Researcher: The target is a PglD N-terminal domain-containing protein from Bacteroidota.

Target sequence: MEGKKKYLLLGSGGHARVLADLAGKLNATIEHVFADDRAYEVAFEPDLPLIIAIGNNIIRKRIVESIKHEMPVLIHPSAQIAADVELGEGTVILANAVIQAGARIGKHCLINANVVIDHEVQVGDFVNIYPNVYIGGAASISNETTIEPGTIIPRMTTI

Starting binder: DDDDLDDDDFARLQRLMAEAGRSIVVQPNRDLTIDEIKAAGRRLLGDDDAELVALFVRQNPDGTLSVYAFFETSDGRLILIIFLLPRRRR

Predicted structure:
């Protein structure tokens, strides 16, 4: 157990199961689960980072405003991320995602499985990019957008 | 006051569409930012206080993109505005 990363988790649904599985793949443990924001305790293990396992990005944004714990970036081991990519706090990158050089991803985004974010794409805060999405180079995605699975965003698109 | 914490995004979009019941369809001549979408919605609804409460991007069968923007009016109704984005030129 010494040396394993320990997390707290907020959430109890399908997204929580996905992020708990990710923690296991990172050889980490979930020490406690807050079922929802009403169960959240700011003083509970205040030095442990908290995974926000809330899939709805609008609700996630609201809940994050009251969180005092550190909220980490989580990256699935199978994701391929270029060295100069910037990722904001709380952003989660799931299995087989590819993020190319020069991309910038904001805070508390969900980059779901098998997403390709091409070079120099800019993604705002609280964006959900769902499985099998391709985002073409230099596109810009506004805060709080949800991109439905399988969508292809052409290069230089702004939404 | 907390029943959407565990939402499936596909189910969420379909529930919001059913709640809105009807939609307004718009064909802008260019891509729109979220601020432009908010402004367009308020203008179309005649409601400066209408609030964008959800925004989804979907790909149409012909490869073009649609933005599904859900607005809550100042009197509490949910209205869907669908922006059919133009084809990208080659």
């Amino acid at each position: 157990m010494e040396g394993k990363k320990k997390y707290l988790l907020l959430g109890s649904g399908g997204h929580a199961r996905v992020l708990a599985d990710l923690a296991g793949k990172l050889n980490a443990t979930i020490e406690h689960v807050f079922a929802d924001d009403r169960a959240y305790e700011v003083a509970f293990e205040p030095d442990l980072p908290l995974i926000i396992a809330i899939g709805n990005n609008i609700i996630r944004k609201r809940i994050v405003e009251s969180i005092k714990h550190e909220m980490p970036v989580l990256i699935h081991p199978s994701a391929q991320i270029a060295a100069d990519v910037e990722l904001g706090e709380g952003t989660v990158i799931l299995a087989n995602a590819v993020i190319q050089a020069g991309a910038r991803i904001g805070k508390h985004c969900l980059i779901n499985a098998n997403v390709v974010i091409d070079h120099e794409v800019q993604v705002g805060d609280f964006v959900n990019i769902y499985p099998n999405v391709y985002i073409g180079g230099a596109a810009s995605i506004s805060n709080e957008t949800t991109i439905e699975p399988g969508t292809i965003i052409p290069r230089m698109t702004t939404i | 006051d907390d029943d959407d914490l565990d939402d499936d995004d596909f189910a969420r979009l379909q529930r919001l569409m059913a709640e809105a019941g009807r939609s307004i369809v718009v064909q802008p001549n260019r891509d729109l930012t979220i601020d432009e979408i908010k402004a367009a919605g308020r203008r179309l609804l005649g409601d400066d206080d209408a609030e964008l409460v959800a925004l989804f991007v979907r790909q149409n069968p012909d490869g073009t993109l649609s933005v599904y923007a859900f607005f809550e009016t100042s009197d509490g109704r949910l209205i869907l505005i669908i922006f059919l984005l133009p084809r990208r030129r080659r």

Modeller: All structures and binding effects here are predicted, not measured.

Researcher: What does V57L do to the starting binder?

Modeller: It is predicted to be strongly deleterious. V57, on the binder's second strand, forms backbone hydrogen bonds with target T146 and E148 and rests against I147 and I159. With leucine, no reliable binding arrangement emerges, so its extra bulk may fit poorly in this setting. The starting sequence remains the working design.

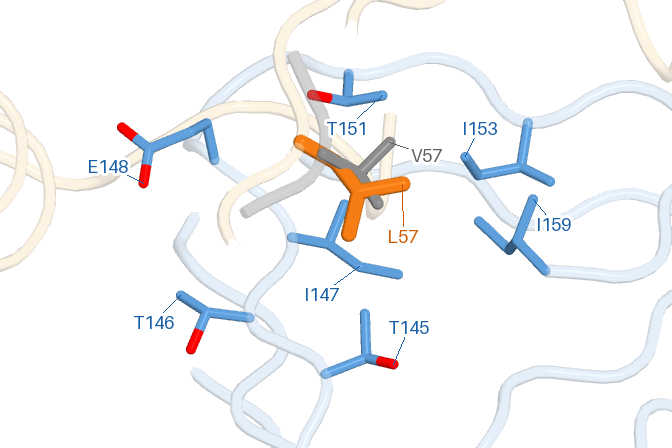
V57L overlaid on the earlier pose near target I147 and I159, with the old side chain gray, the new one orange and target residues blue. In every panel, a dashed line is a polar contact in that particular model; the text goes by what most predictions agree on, which may be fewer bonds.

Researcher: What about D9F, in the second helix?

Modeller: That gives a far better predicted binder. Aspartate lies against only target Y130, while phenylalanine also reaches T146, I147, E148 and P149. The ring probably buries more surface and removes an unwelcome negative charge near target E148. Binder D7 and R12 also gain hydrogen bonds, to target Y130 and N56 respectively. D9F enters the working design.

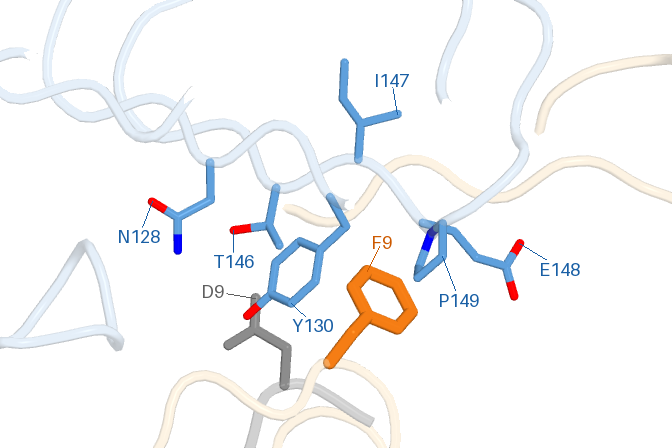
D9F beside target Y130 and T146 through P149.

Researcher: How does L32W fare?

Modeller: It is a much poorer predicted binder and is dropped. L32, in a binder loop, only grazes target T158 and I159, and the tryptophan variant cannot be placed with confidence. The large ring might disturb the loop, but such faint contacts don't establish a cause.

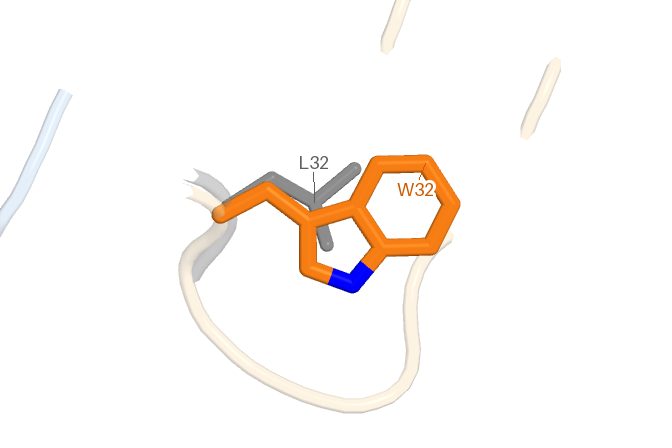
L32W, with no target residue close enough to draw.

Researcher: And V57L again, now with F9 present?

Modeller: Again it is predicted to be strongly deleterious, so valine stays. Leucine keeps the backbone pairing and trades contact with target T145 for I153. However, binder L65 loses I153, and binder D31 loses its hydrogen bond and packing with target T158. The longer side chain may displace its neighbours.

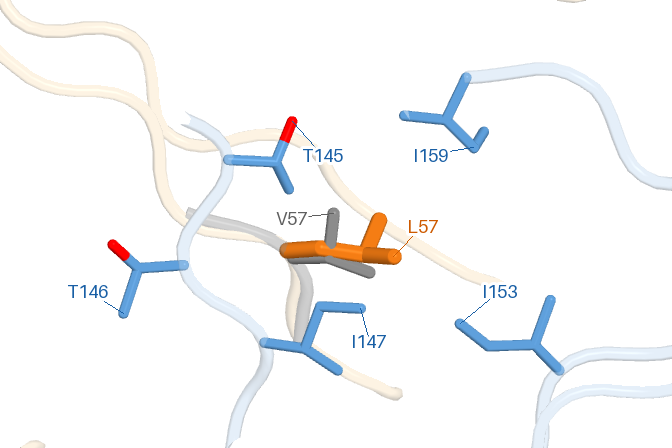
V57L among target I147, I153 and I159.

Researcher: What comes of L55F+F56A?

Modeller: A far poorer predicted binder, and neither substitution is kept. In the working design, L55 touches target T145 and pairs with the T146 backbone, while F56 covers T146. The variant has no dependable pose. Crowding at binder position 55 or losing the ring at 56 could each be responsible.

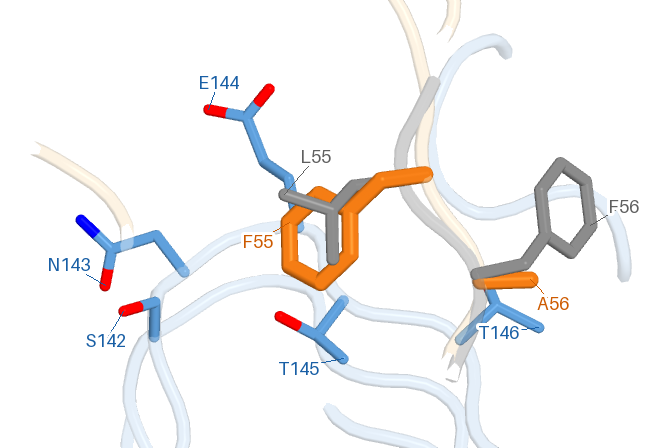
L55F+F56A overlaid on the earlier pose, beside target S142 through T146.

Researcher: What happens with F9D+L85Y?

Modeller: The pair is predicted to be deleterious and is discarded. Binder D9 hydrogen-bonds to target Y130 but gives up I147, E148 and P149, and binder F10 loses its packing too. Loop residue 85, previously just brushing target I159, gains a hydrogen bond to the T158 backbone. Given the earlier D9F result, losing the ring is the likelier cause.

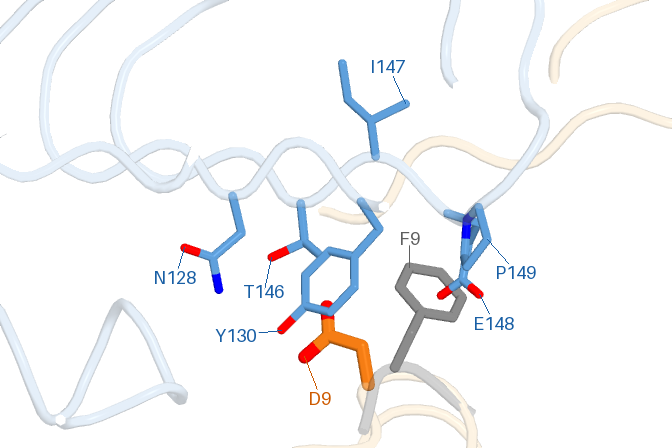
F9D near target Y130, T146 and P149.

Researcher: And M17I+L55S+V57L?

Modeller: Together they make a better predicted binder, and all are carried forward. Position 17, in the binder's second helix, has no lasting target contact before or after. S55 keeps the backbone pairing but stops leaning on target T145. L57 meets target I147, I153 and I159, just as when it was deleterious alone. M17I, L55S or both evidently make the difference, perhaps by letting the strand settle differently, though the contacts don't show how.

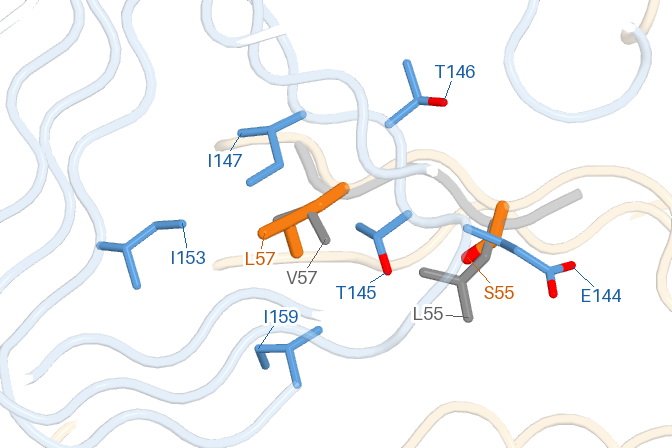
V57L and L55S along target T145, T146, I147, I153 and I159.

Researcher: What does D1Q do?

Modeller: It is predicted to be neutral. Neither side chain at the binder's N-terminus holds a steady contact with the target, and D1 stays.

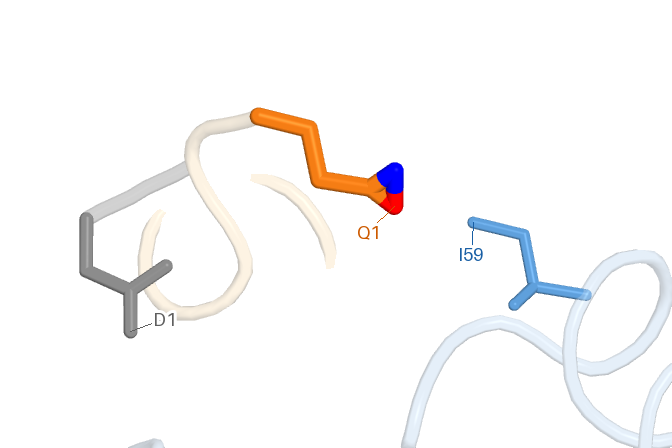
D1Q near target I59, with the old binder overlaid on the new pose.

Researcher: How about D6E+S55K?

Modeller: This step is predicted to be beneficial, and both join the working design. E6, in the binder's first helix, retains the hydrogen bond to target N56 but not the packing. Where serine offered only backbone pairing, K55 adds hydrogen bonds to target S142 and T145 and lies along T145. Lysine's long stem and polar tip plausibly suit these hydroxyl-bearing residues, although this step cannot separate the substitutions.

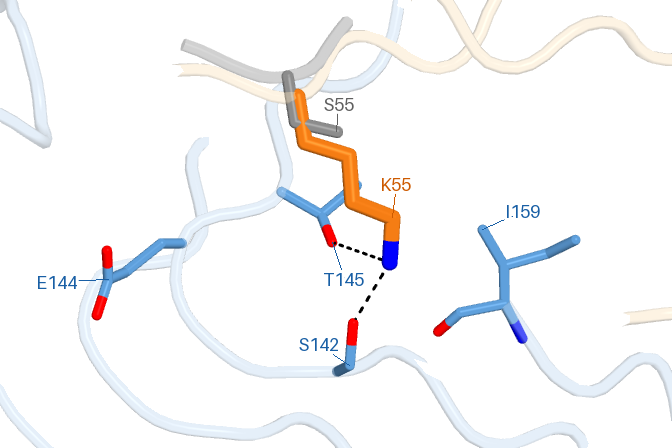
S55K beside target S142, E144 and T145.

Researcher: And K55I?

Modeller: The result is a poorer predicted binder, so lysine stays. Isoleucine preserves packing against target T145 and backbone pairing with T146, but its side chain cannot hydrogen-bond to S142 or T145. That suggests lysine's polar tip matters.

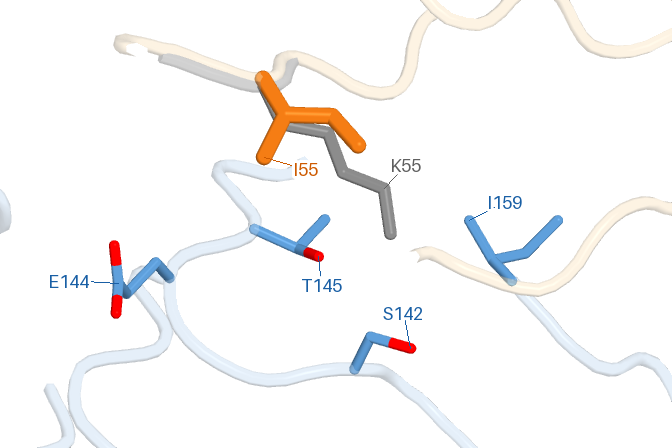
K55I beside target S142, E144 and T145.

Researcher: What is the effect of D31T?

Modeller: The prediction is neutral, and D31 is retained. This binder loop residue only skims target T157 and T158, and threonine just skims T158, so there seems little to gain or lose.

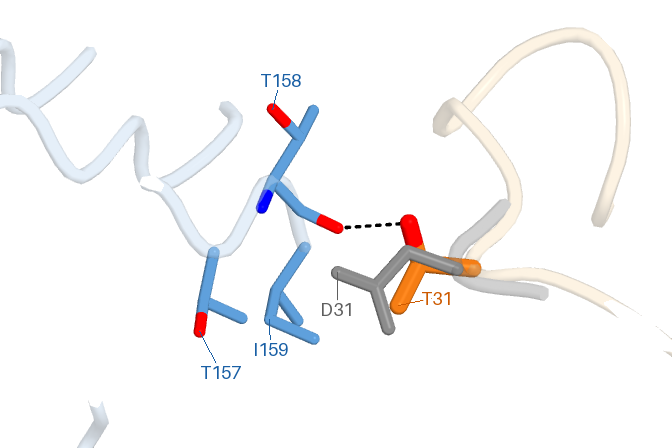
D31T near target T157, T158 and I159.

Researcher: What about E6K+D8Q?

Modeller: That is a much poorer predicted binder and is set aside. K6 loses the hydrogen bond to target N56, while binder position 8 hardly reaches target Y130 either way. Binder D4 and D7 also lose their bonds to the backbone of target G14 and H15. Making this acidic stretch more positive may unseat the first helix, but neither substitution can be blamed alone.

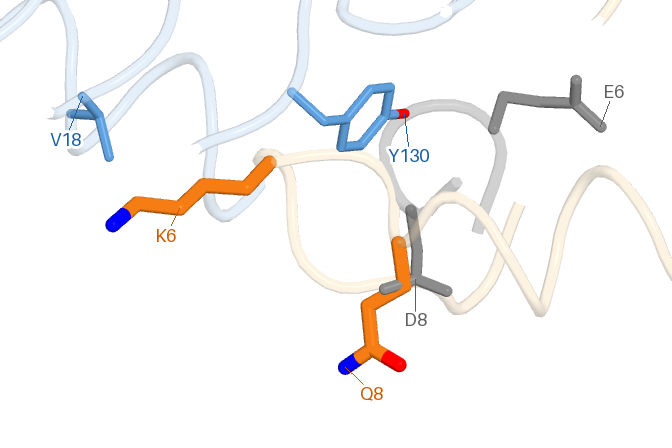
E6K+D8Q with target V18 and Y130, the old binder overlaid on the new pose.

Researcher: And D1P?

Modeller: Proline is predicted to be neutral and is not adopted. A faint contact with target G13 disappears, and binder D7 gains one with target H15. As with glutamine, the terminus appears tolerant.

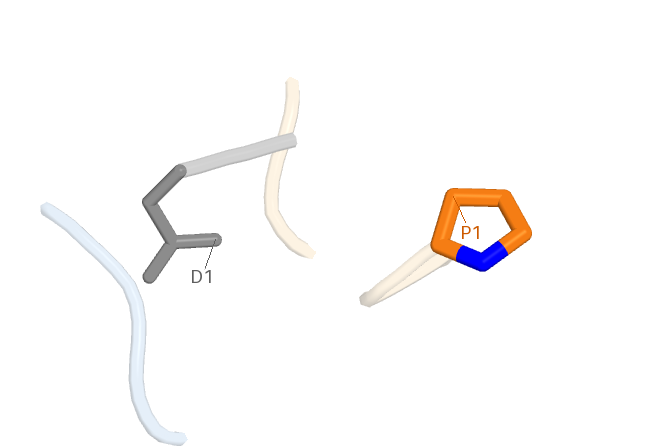
D1P, with the old binder overlaid on the new pose and no target residue near enough to draw.

Researcher: How does L57F+L65I turn out?

Modeller: It is predicted to be strongly deleterious, so both leucines remain. F57 keeps the backbone pairing and still meets target I147, I153 and I159. Position 65, on the binder's third strand, loses its light contacts, and binder Q59 stops packing against target I152. The ring may be too bulky, or branched isoleucine may fit poorly; the step doesn't distinguish them.

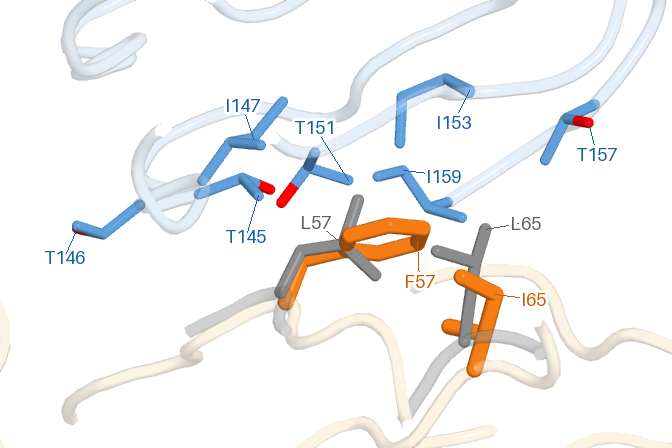
L57F+L65I among target I147, T151, I153 and I159.

Researcher: What do R12M+L32Q do?

Modeller: Together they are predicted to be neutral, leaving the working design unchanged. M12, in the binder's second helix, gives up arginine's hydrogen bonds to target N56, N57 and T146, but still rests on N56 and adds Y130. Binder E6 also loses its bond to N56, while position 32 stays marginal. New packing may offset the lost polar contacts.

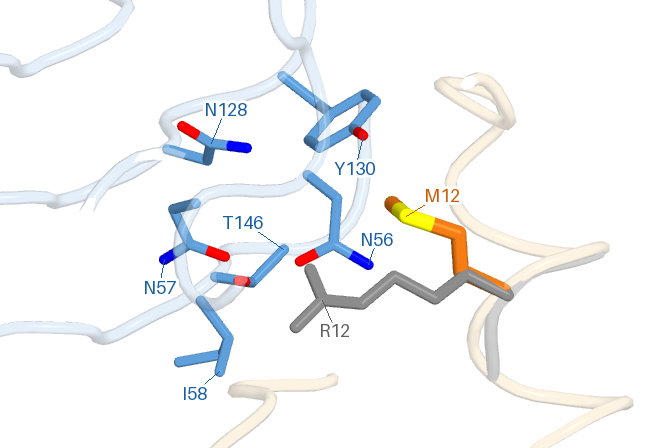
R12M near target N56, N57, Y130 and T146.

Researcher: And F56S?

Modeller: It yields a far poorer predicted binder, so F56 stays. Serine still touches target T146 and adds a hydrogen bond to E148, but the binder shifts, and its D4, E6 and D7 lose their bonds to target G14, N56 and H15. The ring probably helps hold an orientation that lets the strand and first helix engage together.

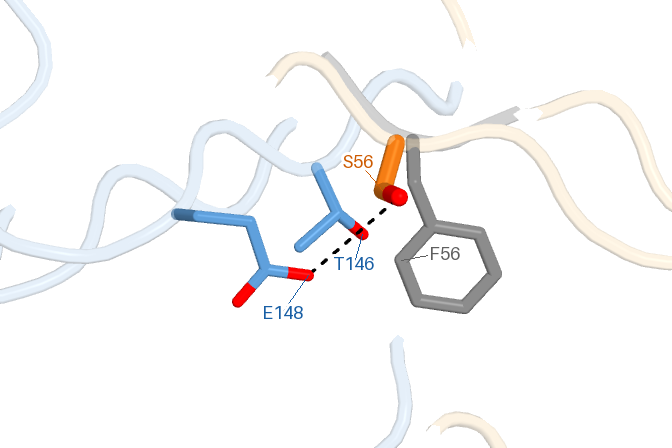
F56S beside target T146 and E148.

Researcher: What about F9N+L32F+Q59M?

Modeller: The combination is predicted to be strongly deleterious and is not kept. Binder N9 hydrogen-bonds to target Y130 but abandons T146 through P149. M59, on the second strand, stays against target T151 and I152 but loses the hydrogen bonds to E148 and I152. Binder F32 remains peripheral. The pose shifts, and the first helix loses hydrogen bonds. Losing F9 probably contributes, though its share isn't isolated.

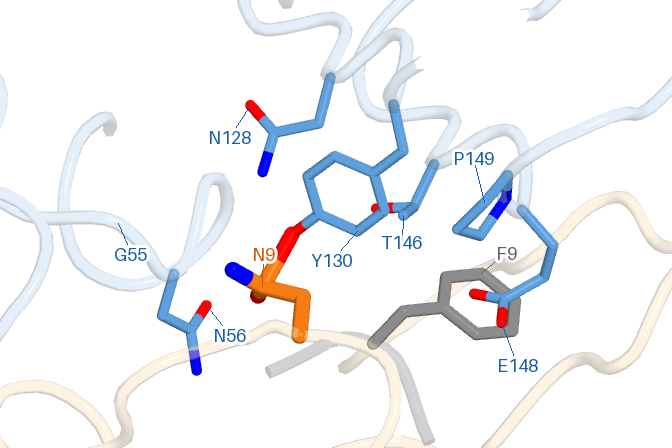
F9N near target Y130, T146, E148 and P149.

Researcher: Which design is best overall?

Modeller: The one carrying D6E+D9F+M17I+L55K+V57L, a far better predicted binder than the start, with a confidently modelled interface.

Its sequence: DDDDLEDDFFARLQRLIAEAGRSIVVQPNRDLTIDEIKAAGRRLLGDDDAELVAKFLRQNPDGTLSVYAFFETSDGRLILIIFLLPRRRR

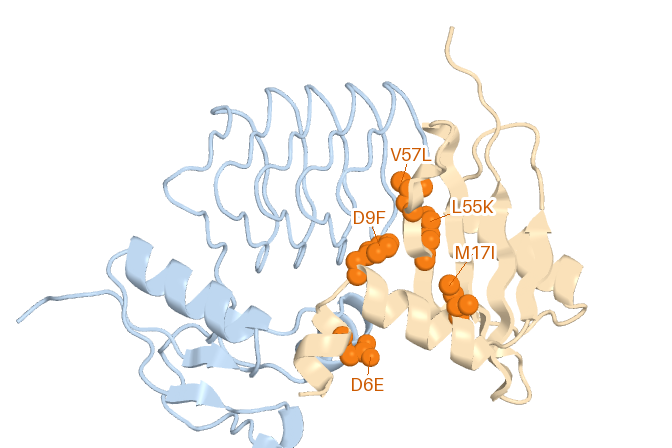
The final complex, with the target pale blue, the binder pale orange and side chains that differ from the start as orange spheres.

Researcher: What does this target want from a binder?

Modeller: The predictions favor a binder strand, positions 55 to 59, paired with the target backbone at T146 and E148. Along it they favor a long hydrogen-bond donor at 55, phenylalanine at 56, and a moderately sized aliphatic residue at 57 facing target I147 and I159. Leucine there appears in an improvement only alongside M17I+L55S. Binder Q59 adds a hydrogen bond to the target I152 backbone, though its value is never tested alone.

On the helical side, the clearest predicted gain is an aromatic ring at binder position 9, spanning target Y130 and T146 through P149. An acidic first helix, bonding to target G14, H15 and N56, also seems favored, while binder positions 1 and 31 tolerate the substitutions tried. The predictions argue against small polar residues at 9 or 56, isoleucine in place of K55 and tryptophan at 32. Less certainly, because they come with other substitutions, phenylalanine at 55 or 57 and lysine at 6 are also best avoided.